Binder design against a Pseudomonadaceae 1,4-dihydroxy-2-naphthoyl-CoA hydrolase

The target was 1,4-dihydroxy-2-naphthoyl-CoA hydrolase from Pseudomonadaceae.

Target sequence: MAEREELIDIGLTLASRGELMPDAVFVSRTILFGDCDPAGVVYTPRFSHFAVEAIGVALDRWVGGPGLRAVMSFNILPPVRAMSIELLSPLTWDDEMTIKVGVARLGEHSFTFLVEGVVGEGVLSFTANVTHVCVSPESKEVVPIPAPLRALLS

Starting minibinder: MKSLYEIALGQVEYLARNIGKNPNLGLKDFIEESFREAGEEFGSNRIKRIDVEVKDDSVRFTLADKDETVTLTAEKR

Structure prediction before any mutation:
């Protein structure tokens, strides 16, 4: 395997499985014919949508209601600062995927979700790490994770 | 078609010009577009990994296929 890297700087955190988990959320997703290109494999850009949508479902379940609205009620916007996706095995229509979402990391100002899509008897199809940062809607500056949000993700 | 490096360079240049704005609204779409750029051929699953990290003054972008990995980091100027 060849690696080619031009580096000036900043550590990119490799995907990791966190030890700080609320109850993980499992989202069922049947791969539809419409998710696929004409060759019958999932249209690759869909994976970014699978990850973000599953996170939304997890937030809803942890809150017991509209999760994004709850997060924003803590007077922050949670923009995505980083996202990584690894594609491990192909998907085709009628595959039954279970997407597991958990909190992999809680920092001082940021939090990371680990998303894992699994098919069949435990075949890992993709993984994603999605890092959000807390930003004040007023100042647009990065702020610490609000206490109620930290409690929700703990 | 395009090399992994050529794709990564174009994408990281885009991010570097847009650092400091609110790019998270488009990061899902940016990743989608990056996959699309790399897999222009019908049925291609060429790209196996994509990583993006946006900081205040810099962006790091990684693309990998089965054979190689390219990581580029650029600063906003």

All structures and shifts in binding described here came from computation, and none was measured.

1. The first variant combined N24Q, I31R and E32R, and predicted affinity decreased sharply, leaving no reliable model of the complex. In the binder's second helix, Ile31 had rested against target Met83, while Glu32 had touched target Pro45 and hydrogen-bonded to His49. The arginines probably brought unwelcome bulk and positive charge to this surface, though the loop change at Asn24, which had no stable contact, could not be excluded.

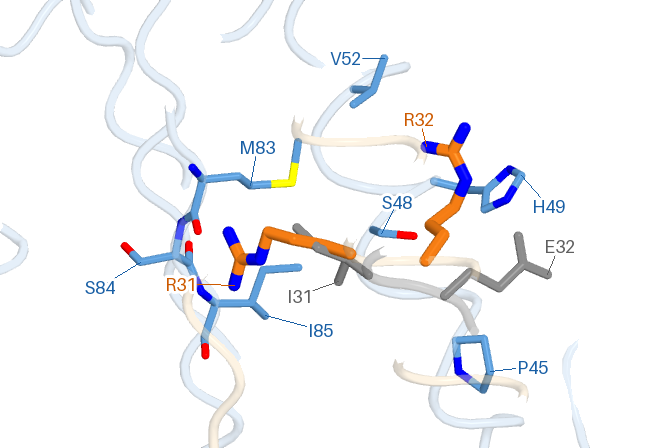
E32R and I31R overlaid on the earlier pose near target Pro45, His49 and Met83, with old side chains gray, new ones orange and target residues blue. Each close-up shows one of several predicted models, with close polar atoms joined by dashes; some don't hold up in repeat predictions, and the text doesn't count them.

2. F35Y, R36Y and T73K together were predicted to be severely damaging, and the binder could no longer be placed with confidence. Binder Phe35, also in the second helix, had sat against target Thr44, Pro45 and Ile85, a largely nonpolar patch where a tyrosine hydroxyl might lack a partner. Binder Arg36 had only grazed target Tyr43 and Pro45, and Thr73, in the third strand, had no regular contact.

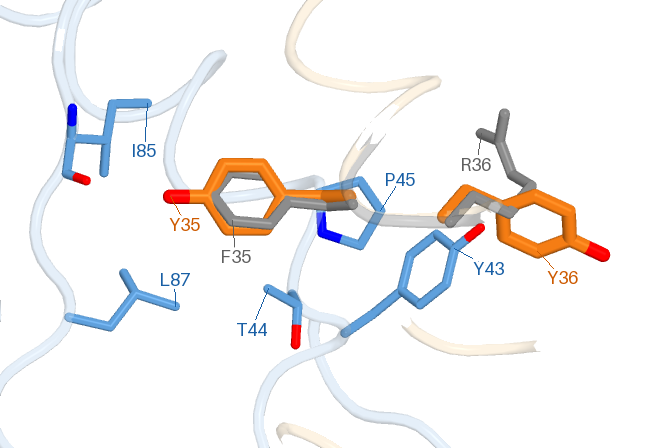
F35Y and R36Y on the earlier pose, beside target Tyr43, Thr44, Pro45 and Ile85.

3. With R36M, F42R and E53D, predicted affinity fell steeply and the docking became uncertain. Binder Arg36 and the loop residue Phe42 had been marginal contacts, the latter with target Asp37. Glu53, in the binder's first strand, had leaned on target Ala82. Aspartate is shorter and less suited to strands than glutamate, which may have mattered, but the changes were not tested separately.

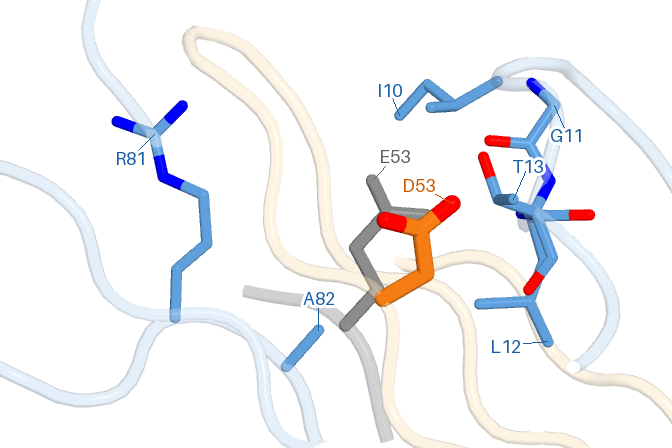
E53D superposed on the earlier pose, with target Leu12, Arg81 and Ala82.

4. V54E alone was predicted to be highly damaging, with no dependable binding mode. Binder Val54 had formed a backbone hydrogen bond with target Arg81, at one end of the pairing between the binder's first strand and a target strand. Glutamate can make that same bond, so the side chain was the likely problem: a charge replaced a nonpolar, branched residue that favors strands. The nearby target arginine apparently did not compensate.

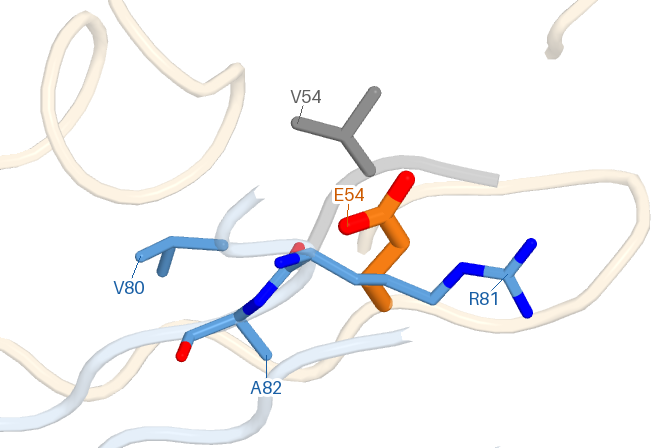
V54E on the earlier pose, next to target Val80, Arg81 and Ala82.

5. A large decrease in predicted affinity followed I50W, D51L and D67M, and the complex was left unresolved. Binder Ile50 had paired through its backbone with target Ile85, and Asp51 had lain against target Ser84. Tryptophan may have crowded the junction between the strands, while leucine removed a possible polar partner for the serine. Binder Asp67 was a loop residue without a lasting contact.

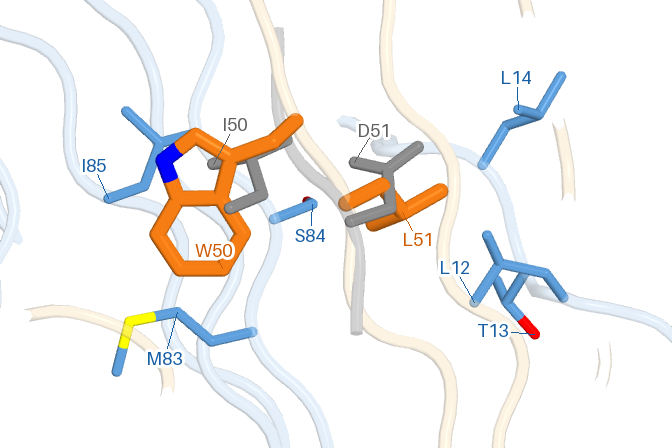
I50W and D51L overlaid on the earlier pose, with target Leu12, Met83, Ser84 and Ile85.

6. The single change E53P lowered predicted affinity drastically and gave no trustworthy pose. Binder Glu53 had touched target Ala82, but it also lay between Val52 and Val54, whose backbones bonded to target Met83 and Arg81. Proline lacks an amide hydrogen and restricts the backbone, so it probably distorted the strand on which those bonds depended.

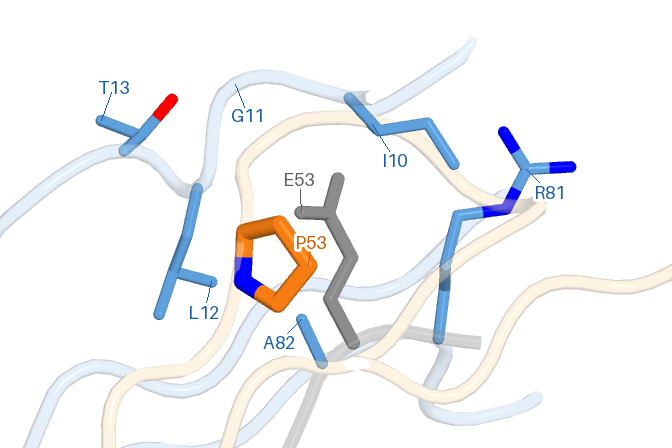
E53P on the earlier pose, near target Leu12, Arg81 and Ala82.

7. N22D was predicted to be advantageous, and this variant replaced the starting sequence as the working design. Neither asparagine nor aspartate at this binder loop position held a contact with the target. The binder moved somewhat, and its Glu32 lost the hydrogen bond to target His49. The contacts did not explain the gain, which may have arisen indirectly through the loop or the added charge.

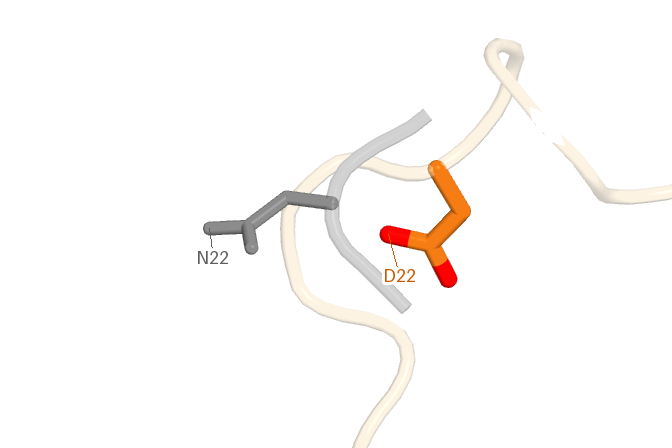
N22D with the old binder laid onto the new pose, and no target residue close enough to draw.

8. Predicted affinity dropped heavily with F42M, L72F and E75Y, and no convincing complex emerged. Neither binder Phe42 in the loop nor Leu72 and Glu75 in the third strand had been in consistent contact with the target. Larger aromatic side chains might have disturbed the binder's own packing, but the interface offered no direct explanation.

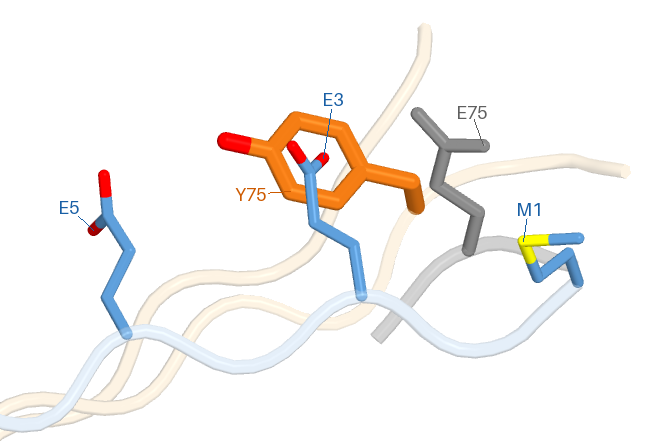
E75Y superposed on the earlier pose, with target Met1, Glu3 and Glu5.

9. The combination L27Y, V52L and D67I was predicted to be very damaging, and its position on the target was indeterminate. Leu27, in the binder's second helix, had nestled against target Val80, Arg81 and Ala82. Binder Val52 had both touched target Met83 and bonded to its backbone. Enlarging these neighbors of the target strand may have overfilled a close fit. Binder Asp67 had not engaged the target.

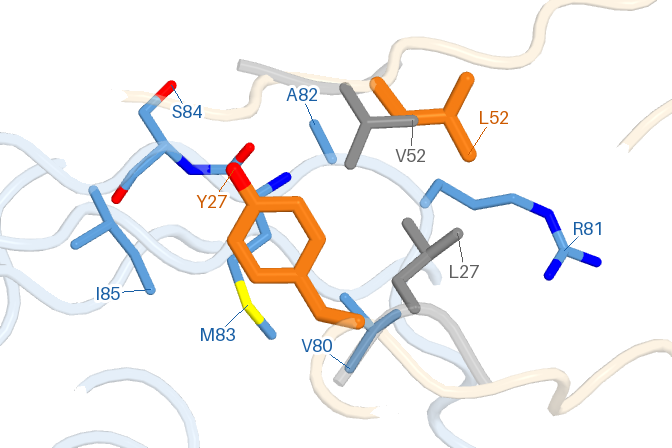
L27Y and V52L on the earlier pose, along target Val80 to Ile85.

10. F35I, V54A and V70S decreased predicted affinity, although a complex was still modelled in a shifted position. Binder Phe35 had reached target Thr44, Pro45, Ile85 and Leu87, whereas isoleucine reached only Thr44 and Pro45. Binder Ala54 kept the backbone bond to target Arg81 but lost the packing that valine had provided. Position 70, in the third strand, made no contact either way. Elsewhere, binder Lys28 gained target His49, while Ile31 and Arg49 parted from target Ser48 and Glu86, respectively. Reduced nonpolar contact was a plausible cause.

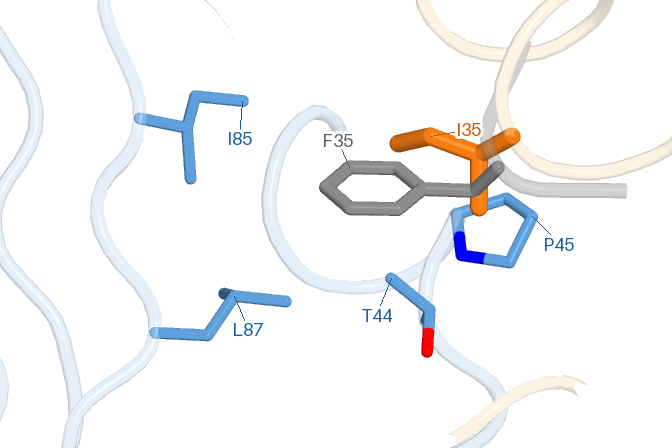
F35I with target Thr44, Pro45, Ile85 and Leu87.

11. For Y5D, I50K and A74W, the prediction was a major decrease in affinity, without a credible docked structure. Of these binder residues, only Ile50 had engaged the target steadily, through its backbone bond to Ile85. Lysine might have unsettled that pairing, though the changes at Tyr5 in the first helix and Ala74 in the third strand could also have harmed the fold.

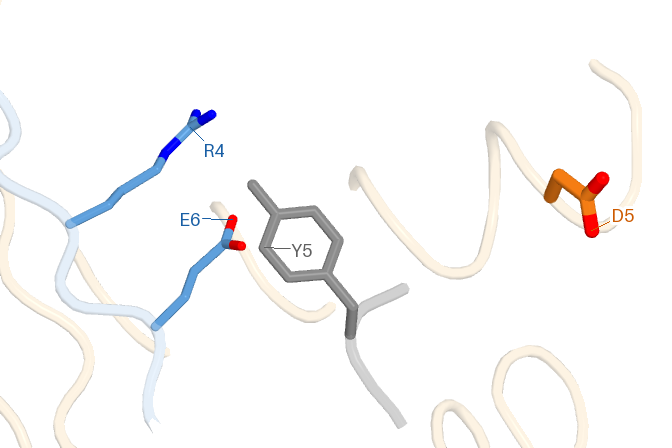
Y5D overlaid on the earlier pose, near target Arg4 and Glu6.

12. E32D, I50A and L72F were predicted to be strongly damaging, and the binding mode was again undefined. In the working design, binder Glu32 touched target Pro45 and hydrogen-bonded to Ser48, which the shorter aspartate might not reach. Alanine at binder position 50 offered less support for the strand opposite target Ile85. Large, charged and small replacements of Ile50 had now all fared badly, though always alongside other changes, here including the noncontacting Leu72.

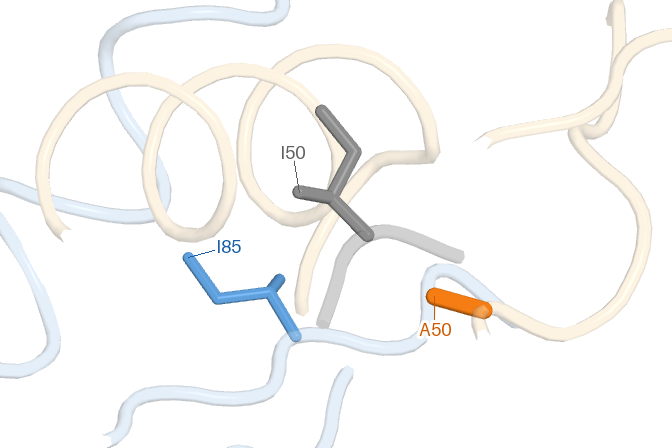
I50A on the earlier pose, beside target Ile85.

13. With K28E, N45D and E75K, predicted affinity increased greatly, and all three changes entered the working design. In the binder's second helix, Lys28 had touched target Ser48 and Val52, while Glu28 touched Val52 and Val80. As the binder resettled, its Glu32 regained contact and a hydrogen bond with target His49, and its Ile31 left Ser48. Binder Asn45 had brushed target Val41, Val42 and Thr44, but Asp45 made no stable contact, nor did either residue at position 75. An acidic side chain may suit the target helix bearing Arg46 and His49 better than lysine, although K28E was never isolated.

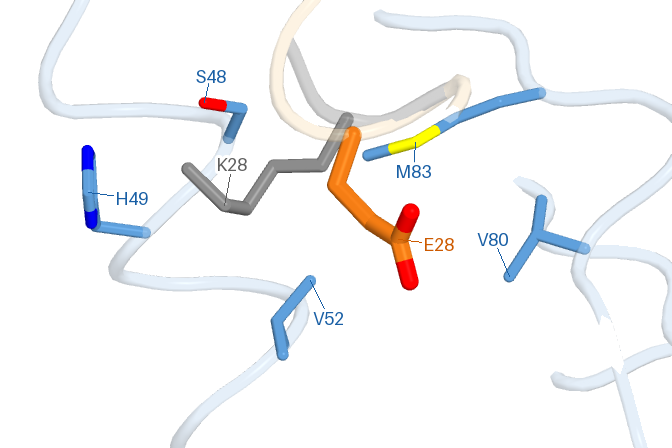
K28E among target Ser48, His49, Val52, Val80 and Met83.

14. D45L, K55S and F61L were predicted to be tolerated, with no clear gain, and were not kept. In its binder loop, Leu45 found a nonpolar contact with target Val41 that aspartate had lacked, while positions 55 and 61 remained uninvolved. The binder shifted so that Glu28 exchanged target Val80 for Ser48 and His49, Leu27 lost target Arg81, and Ile31 lost target Met83. These gains and losses may have cancelled.

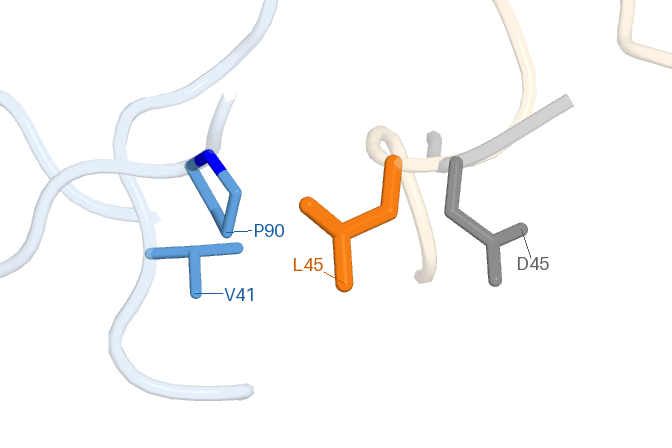
D45L with target Val41 and Pro90.

15. Q11A, E40L and F42I raised predicted affinity and were carried into the working design. Binder Glu40 and Phe42 had lacked stable contacts, but Leu40 now made a backbone hydrogen bond to target Tyr43, and Ile42 lay against target Pro38. Position 11, in the first helix, stayed out of the interface. In the adjusted pose, binder Glu28 left target Val80, touched Ser48 and formed a backbone hydrogen bond with His49. Binder Leu27 released target Arg81 and took over Met83 from Ile31. The nonpolar residues may have seated the binder loop better against the target loop, though no single change could be credited.

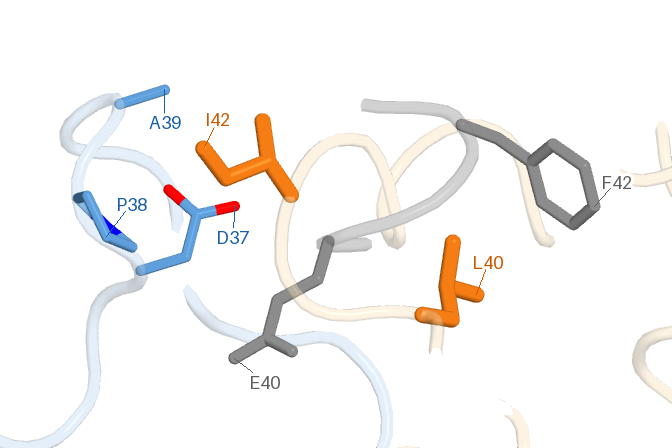
F42I and E40L near target Asp37, Pro38 and Ala39, with the old binder laid onto the new pose.

16. E32H left predicted affinity essentially unchanged, so glutamate stayed. Binder Glu32 had by now been touching target Tyr43, Pro45 and His49, with a hydrogen bond to His49 and a salt bridge to Arg46. Histidine lay against all of these residues but made neither polar interaction, and binder Leu27 lost target Met83. The salt bridge was therefore apparently dispensable here, perhaps because packing by the ring made up for it.

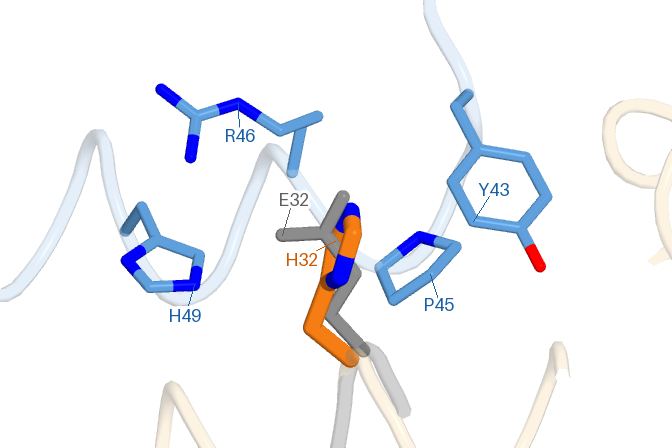
E32H with target Tyr43, Pro45, Arg46 and His49.

17. The variant carrying E41A, A74E and K75E was predicted to be tolerated but no better, and was not retained. Binder loop position 41 skimmed target Asp37, Pro38 and Tyr43 as either glutamate or alanine. Binder Glu74 lost alanine's faint contact with target Ala2, and Ile42 moved from target Pro38 to Ala39. Position 75 still made no contact, and restoring its glutamate without evident cost suggested that E75K had contributed little to the earlier gain.

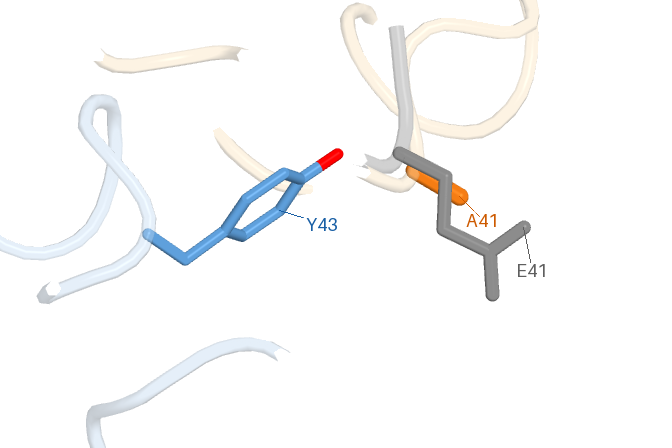
E41A beside target Tyr43.

The best design overall was variant 15, which carried Q11A, N22D, K28E, E40L, F42I, N45D and E75K. Its predicted affinity was far higher than that of the starting design, and its interface was modelled with confidence.

Final sequence: MKSLYEIALGAVEYLARNIGKDPNLGLEDFIEESFREAGLEIGSDRIKRIDVEVKDDSVRFTLADKDETVTLTAKKR

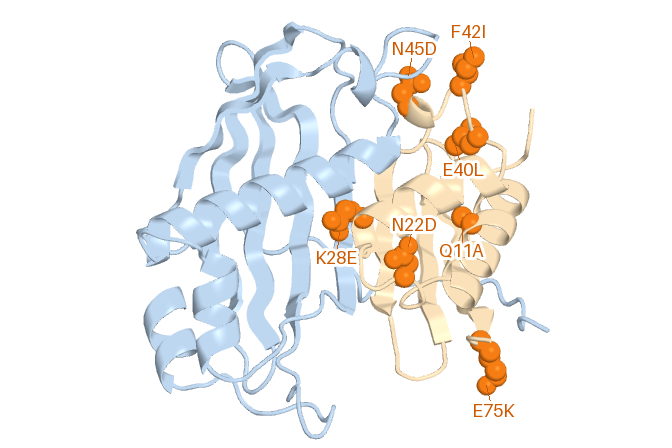
The whole final complex, with the target pale blue, the binder pale orange and side chains that differ from the start shown as orange spheres.

The predictions favored a binder that paired an intact strand with the target. Binder Lys48, Ile50, Val52 and Val54 made backbone bonds to target Leu87, Ile85, Met83 and Arg81, respectively, and Asp51 hydrogen-bonded to target Ser84. Branched nonpolar side chains appeared to suit positions 50, 52 and 54. The clearest things to avoid were proline at 53 and glutamate at 54, each predicted to be severely damaging alone.

On the binder's second helix, the models favored leucine at 27 against target Val80 and Met83, phenylalanine at 35 against target Pro45, and glutamate at 28 and 32 facing the target helix around His49. Histidine also served at 32, whereas arginine and aspartate there, and tyrosine at 27 or 35, appeared only in combinations that fared poorly. In the following binder loop, nonpolar Leu40 and Ile42 accompanied better predicted binding near target Tyr43 and Pro38, and Ser44 and Asp45 hydrogen-bonded to target Thr44 in the final model. Aspartate at binder position 22 was also favored, for reasons the contacts did not reveal.